Q: The target is a nucleoid-associated protein from Micromonosporaceae, possibly one domain of it: MSEPQQPTVEDLVAAGKAFEQQMRTAQAQLGNALVTGRSADGTVVVLASGLGQVKAVQVNPVVFDNRDAAALQDAIMQSIRAAGANAAALAREKMGPIEINLH

The starting binder is a nanobody: QVQLQESGGGLVQPGGSLRLSCAASGDTFSINLMGWYRQAPGHQRELVAVKDEGDLTIYTESVKGRFTISRDNARKMVYLQMNSLKPEDTAVYYCNAYVPFPGSPETQLPGYWGQGTQVTVSS

Co-folded model of the target and the binder:
């Protein structure tokens, strides 16, 4: 007759540490991923990590030809929102399946 | 499948210089963004520098002005010139190649890693 497989306290502690390590690994992977967000006119590009940290902003000098601050402001907002959306989409892809797989 | 091979690590005194090299081989068609990460004992792996095949260059703040990333796009080589080295630069340095996320070229994943090259800066 085999003994029932019940977790010990050590088993539960080990499972919790493994989960913490998996979460740290997933966050590191997201932090190392890079996403871009482009304005609709393509003049502004924001580069961010998968965790949403902005790493760089590039602006095409042609935006200064018209001296149109409102158009530049719109392009900046669009690029930030696009980078954030792409980071959020990647986070859902990486964090969601990892949490499910721990069951 | 892409393979990355680092070289150029070693032991130097503070203030010294090293140049790291990384060669990408295999199916490198989709590789555009390459860079360097480092990991010191007890720390998480951190970005040092990243460069695309054009003008995009990113440095972590602690190395700006001291490190220079460059590339040979035809040979899929990336280099890291490290000047004014400090003891806190001691780490294993990893070459990395990003791959585009399928269906979303705006997302670059750190798809391939080298095995690392040790850089030690000590007096």
């Amino acid at each position: 007759m085999s003994e029932p497989q019940q977790p010990t306290v050590e088993d539960l502690v080990a499972a919790g540490k493994a989960f913490e390590q998996q979460m740290r690994t997933a966050q590191a992977q997201l932090g190392n991923a890079l996403v871009t967000g482009r304005s609709a006119d393509g003049t502004v590009v924001v580069l961010a990590s998968g965790l949403g940290q902005v790493k760089a902003v590039q602006v095409n000098p042609v935006v200064f030809d018209n001296r149109d601050a409102a158009a530049l402001q719109d392009a900046i907002m669009q690029s930030i929102r696009a980078a954030g959306a792409n980071a959020a989409a990647l986070a859902r892809e990486k964090m969601g399946p990892i949490e499910i797989n721990l069951h | 499948q892409v393979q990355l091979q680092e070289s150029g690590g070693g032991l130097v005194q503070p203030g010294g210089s090293l140049r790291l090299s990384c060669a990408a081989s295999g199916d490198t068609f989709s590789i555009n963004l390459m860079g360097w990460y480092r990991q010191a004992p007890g720390h998480q792996r951190e970005l040092v520098a990243v460069k695309d095949e054009g003008d995009l260059t990113i440095y972590t703040e602690s190395v700006k002005g001291r490190f220079t990333i460059s590339r040979d796009n035809a040979r899929k080589m990336v280099y890291l010139q490290m000047n004014s080295l400090k003891p806190e630069d001691t780490a294993v340095y990893y070459c990395n190649a990003y791959v585009p996320f399928p269906g979303s070229p705006e997302t670059q994943l750190p798809g391939y890693w080298g095995q690392g090259t040790q850089v030690t800066v000590s007096s």

Where do they meet?

A: On a patch of target strands and helices. With each chain numbered sequentially, the binder's CDR2 residues L56 and I58 rest on target L47. CDR3 pairs its backbone with target L34 and T36, forms a salt bridge to R38, and reaches the target helix bearing L90, E93 and K94. All structures and binding changes here are predictions, not measurements.

Q: I'm tempted to drop I58R from the panel. Would I miss a better binder?

A: No, drop it; predicted binding declines. I58 lies against target L47, whereas the arginine variant cannot be placed reliably. A positive charge may be unwelcome beside that leucine and target K55. The starting design remains the baseline.

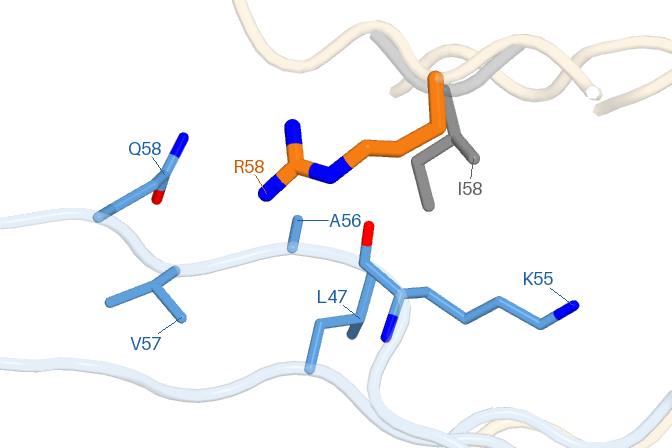
I58R overlaid on the earlier pose near target L47 and K55, with the old side chain gray, the new one orange and target residues blue. Throughout, dashed lines are the polar contacts of just the one model drawn; only those that persist from model to model count as bonds in the text.

Q: Does the variant with T107S and Q108F bind more tightly than the baseline?

A: Yes, it is predicted to. In CDR3, serine keeps threonine's contact with target L90 but gives up V35, while F108 preserves the backbone hydrogen bond to target L34. Binder L56 also gains target V45. The ring may suit the nonpolar surroundings, though neither edit can be credited alone. Both carry forward.

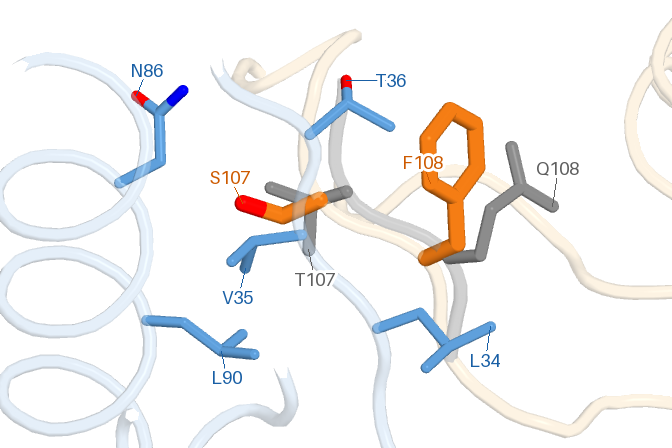
T107S and Q108F with target L34, V35 and L90.

Q: With D55L and P110V, is binding tightened or loosened?

A: Greatly loosened, by the look of the prediction. In the baseline, the backbone of CDR2's D55 hydrogen-bonds to target Q58, and CDR3's P110 sits against target N32. The variant has no dependable pose, so contacts cannot show which edit hurts. Neither stays.

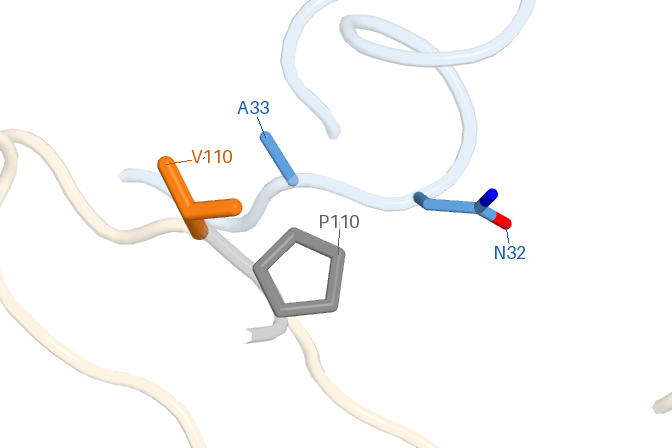
P110V beside target N32 and A33.

Q: Is F101R with P110E deleterious to binding?

A: Yes, severely so in the model, and both are discarded. F101 lies on target L90 and E93, and P110 on target N32, but the variant's placement is uncertain. Two charges replace nonpolar side chains in CDR3, and losing proline may also relax a useful loop shape.

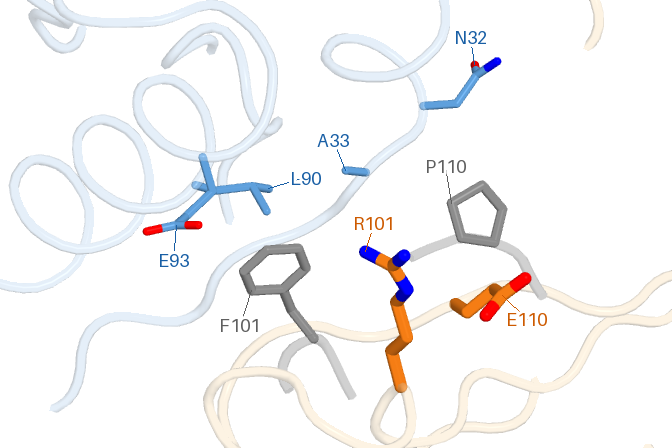
F101R and P110E overlaid on the earlier pose, with target N32, L90 and E93.

Q: Would skipping F101Q with E106R mean missing a better binder?

A: No, expected binding is about the same, so the baseline stands. Q101 trades packing on target L90 and E93 for a hydrogen bond to K94. R106 keeps the backbone bond to target T36, but loses the other hydrogen bond there and puts like charge where the salt bridge to target R38 was. Binder L56 also loses target V45. The new bond may compensate, or the bridge may contribute little.

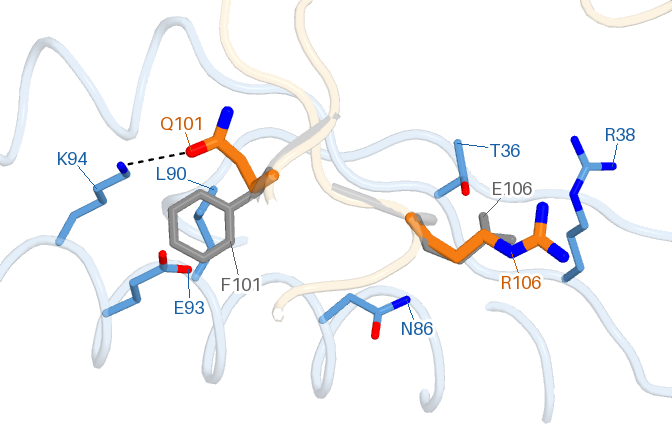
E106R and F101Q with target T36, R38, E93 and K94.

Q: Does the Y98I variant hold the target more tightly?

A: No; modelled binding is weaker, and tyrosine stays. This CDR3 ring rests on target L34, which isoleucine only grazes. The shorter, branched side chain probably lacks the reach to cover that leucine.

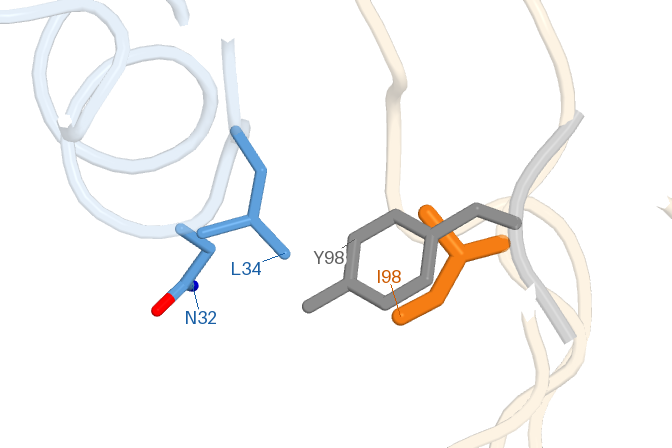
Y98I near target N32 and L34.

Q: Does L33F tighten or loosen binding?

A: It tightens it, according to the prediction. Leucine at this CDR1 position hardly reaches target L34, but phenylalanine spans target L34, T36 and L47. Binder L56 also gains packing against target L47 and Q58. The larger ring seems to fill space over the strands, and L33F joins the baseline.

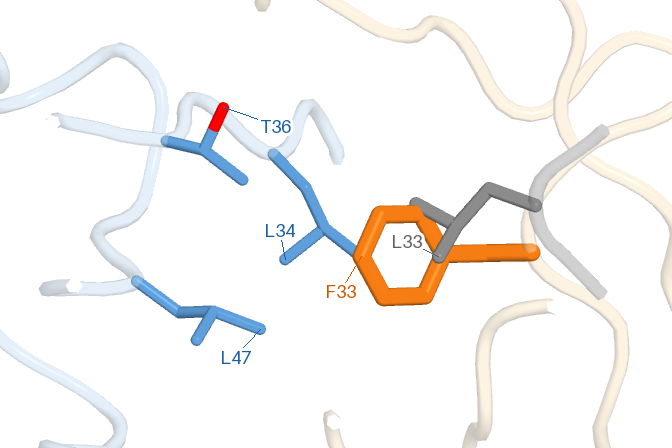
L33F with target L34, T36 and L47.

Q: Are L56V and F108N together deleterious?

A: Yes, the computed loss is large, and neither is kept. L56 touches target V45, L47 and Q58 and bonds to Q58 through its backbone; valine retains only L47. F108 by now lies against target L34, and asparagine swaps that packing for an extra hydrogen bond to its backbone. Binder V50 gains contact with target L34, but the lost nonpolar coverage plausibly outweighs the gains.

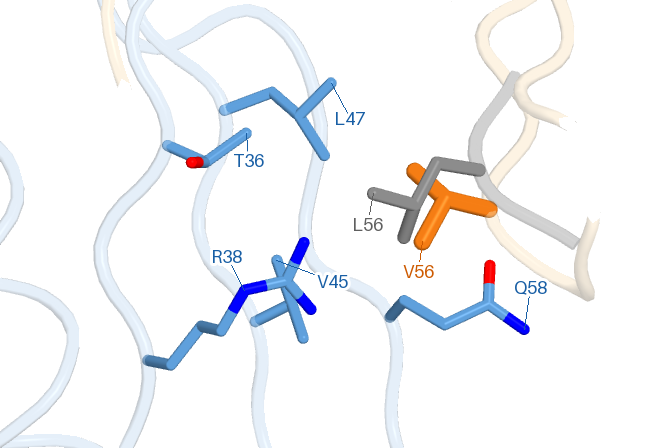
L56V among target V45, L47 and Q58.

Q: I'm inclined to leave out F108L. Would I lose a better binder?

A: No, leave it out; predicted binding falls sharply. Leucine keeps both the backbone bond and the packing with target L34, while binder L56 loses target L47. Those contacts hardly explain so large a drop, though the ring's broad, flat shape may matter.

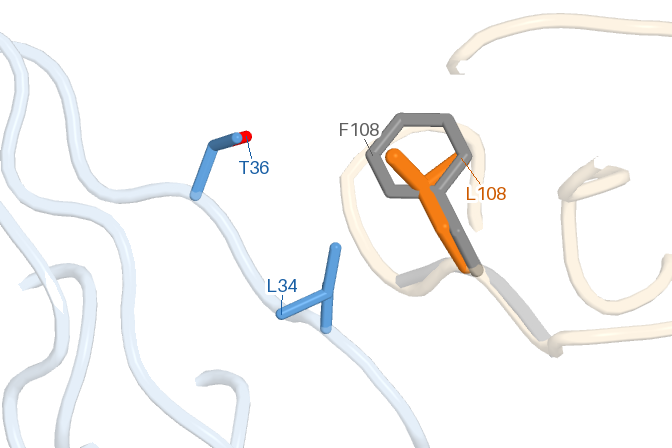
F108L beside target L34 and T36.

Q: Does the P105N variant bind more tightly than the baseline?

A: No, computed binding is essentially unchanged. This CDR3 proline only brushes target N86, and asparagine finds no lasting partner, so there seems little to lose or gain. Proline stays.

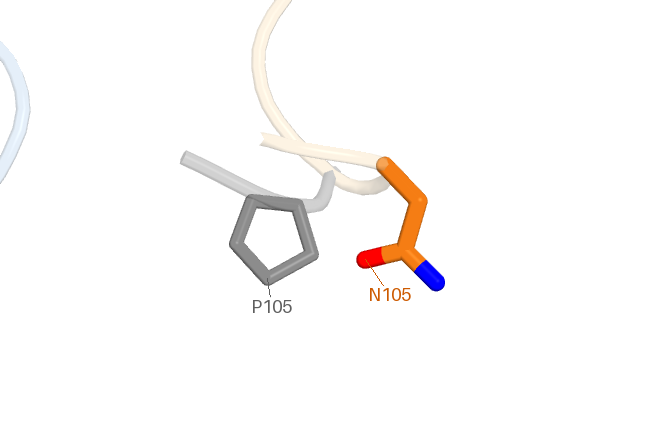
P105N, with no target residue close enough to draw.

Q: With S104E and P110S, is binding tightened or loosened?

A: Much loosened, the model suggests, so both are set aside. CDR3's S104 just reaches target E93, and glutamate there brings two negative charges together. S110 keeps only a trace of proline's contact with target N32, and binder L56 loses target L47. Repulsion, a floppier loop or both could be responsible.

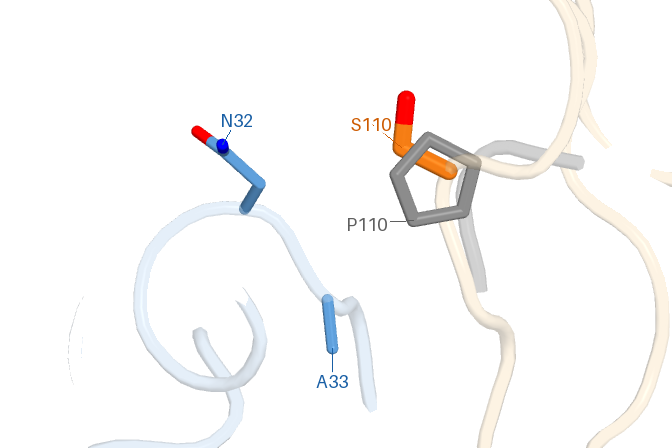
P110S next to target N32 and A33.

Q: Is I58M with F101S deleterious?

A: No; it is predicted to be advantageous, and both enter the baseline. I58 at this stage touches target L34, L47 and K55, of which methionine keeps K55. S101 replaces packing on target L90 and E93 with a hydrogen bond to E93. Elsewhere in the binder, S104 also bonds to target E93, V50 gains target L34 and L109 gains target K94, while L56 loses target V45. Small hydroxyl groups may suit the glutamate better than a ring does, but the edits' shares cannot be separated.

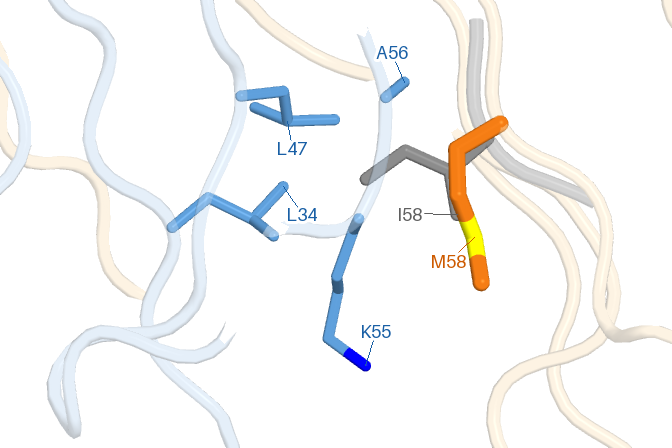
I58M with target L34, L47 and K55.

Q: If I drop M58P with S107K, am I missing a better binder?

A: No, drop them; expected binding declines steeply. P58 exchanges target K55 for L47 and A56. Where S107 touches only target L90, lysine adds V35, N86, A89 and a salt bridge to E93. Binder Y98 and L109 gain contacts too, but S104 loses its hold on target L90 and E93. Lysine may displace that serine, or proline may distort the CDR2 backbone. More contacts need not mean a better fit.

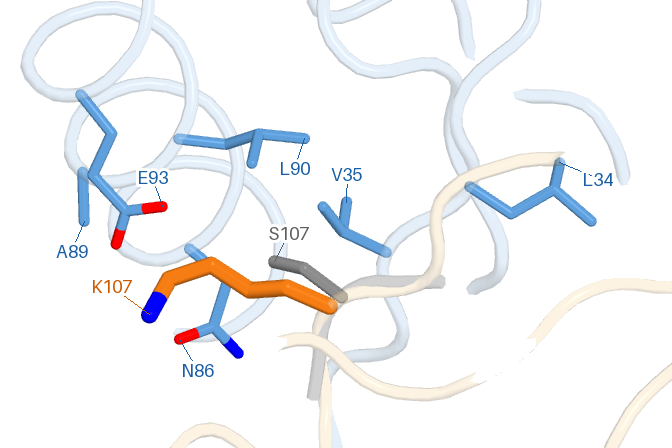
S107K among target V35, N86, A89, L90 and E93.

Q: Does the M58F variant bind more tightly?

A: No, predicted binding is much the same. Phenylalanine leans on target K55 as methionine does, and binder S104 loses its packing on target L90. Either side chain can presumably lie along the lysine's nonpolar stem. Methionine stays.

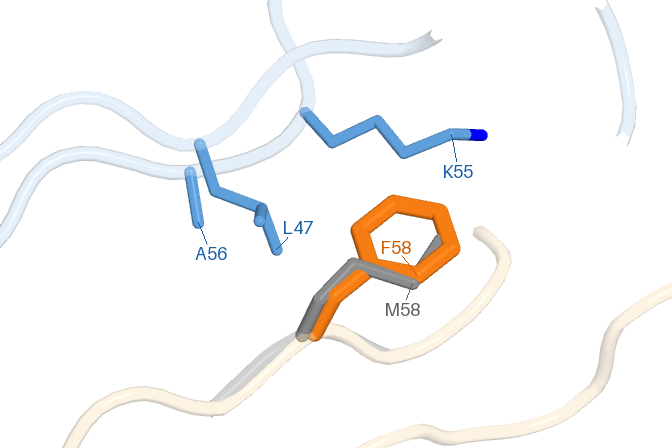
M58F near target L47, K55 and A56.

Q: And with M58F plus L109V, is binding tightened or loosened?

A: Seemingly neither, in the prediction, and the baseline holds. F58 again meets target K55. In CDR3, L109 rests on target K94, whereas valine only skims K94 and A33. Since M58F alone is neutral, the leucine's packing appears to add little.

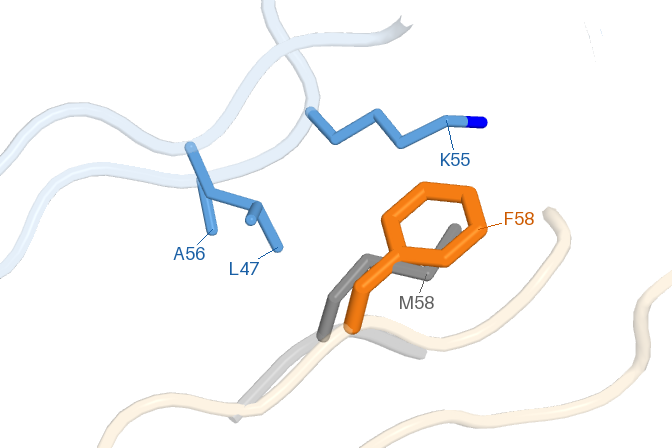
M58F in the paired variant, with target L47, K55 and A56.

Q: Is F33M with V50Y deleterious?

A: Yes, it is computed to be, and neither carries forward. M33 keeps target L47 but loses L34 and T36. CDR2's V50 touches target L34, while tyrosine makes no stable contact, and binder F108 loses its packing on that leucine too. Binder L56 regains target V45, and binder T57 and Y98 add hydrogen bonds, but these apparently cannot offset uncovering target L34.

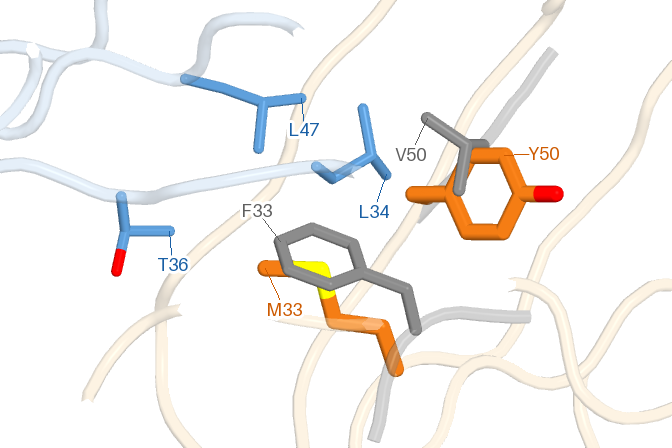
F33M and V50Y with target L34, T36 and L47.

Q: Which design comes out best overall?

A: The one carrying L33F, I58M, F101S, T107S and Q108F, with a confidently modelled interface and far better predicted binding than the start: QVQLQESGGGLVQPGGSLRLSCAASGDTFSINFMGWYRQAPGHQRELVAVKDEGDLTMYTESVKGRFTISRDNARKMVYLQMNSLKPEDTAVYYCNAYVPSPGSPESFLPGYWGQGTQVTVSS

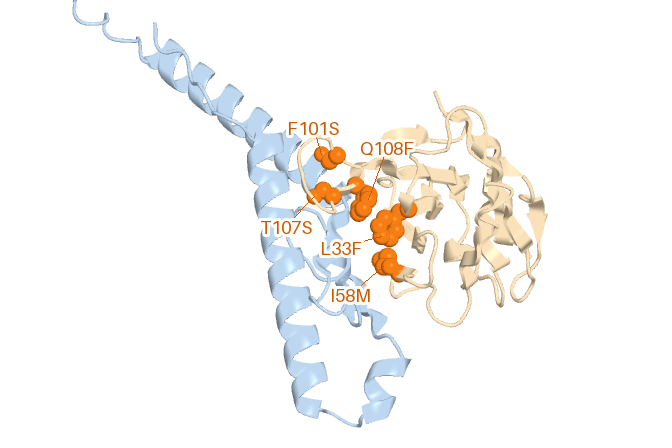
The final complex, with the target pale blue, the binder pale orange and side chains that differ from the start as orange spheres.

Q: What does this target want from a binder?

A: The predictions favor nonpolar cover over target L34 and L47. Aromatic rings at binder positions 33, 98 and 108 each beat an aliphatic alternative in a single-edit comparison, and V50 and L56 complete the patch. Binder positions 106 and 108 pair their backbones with the target strand. Facing target L90 and E93, the favored design has small serines at 101, 104 and 107, though none is tested alone. Position 58 accepts methionine or phenylalanine, and 105 and 109 tolerate the edits tried.

They disfavor arginine at binder position 58 and giving up the rings around target L34. On the less certain evidence of paired edits, they also argue against replacing P110, shortening L56, or introducing proline at 58, glutamate at 104 or lysine at 107.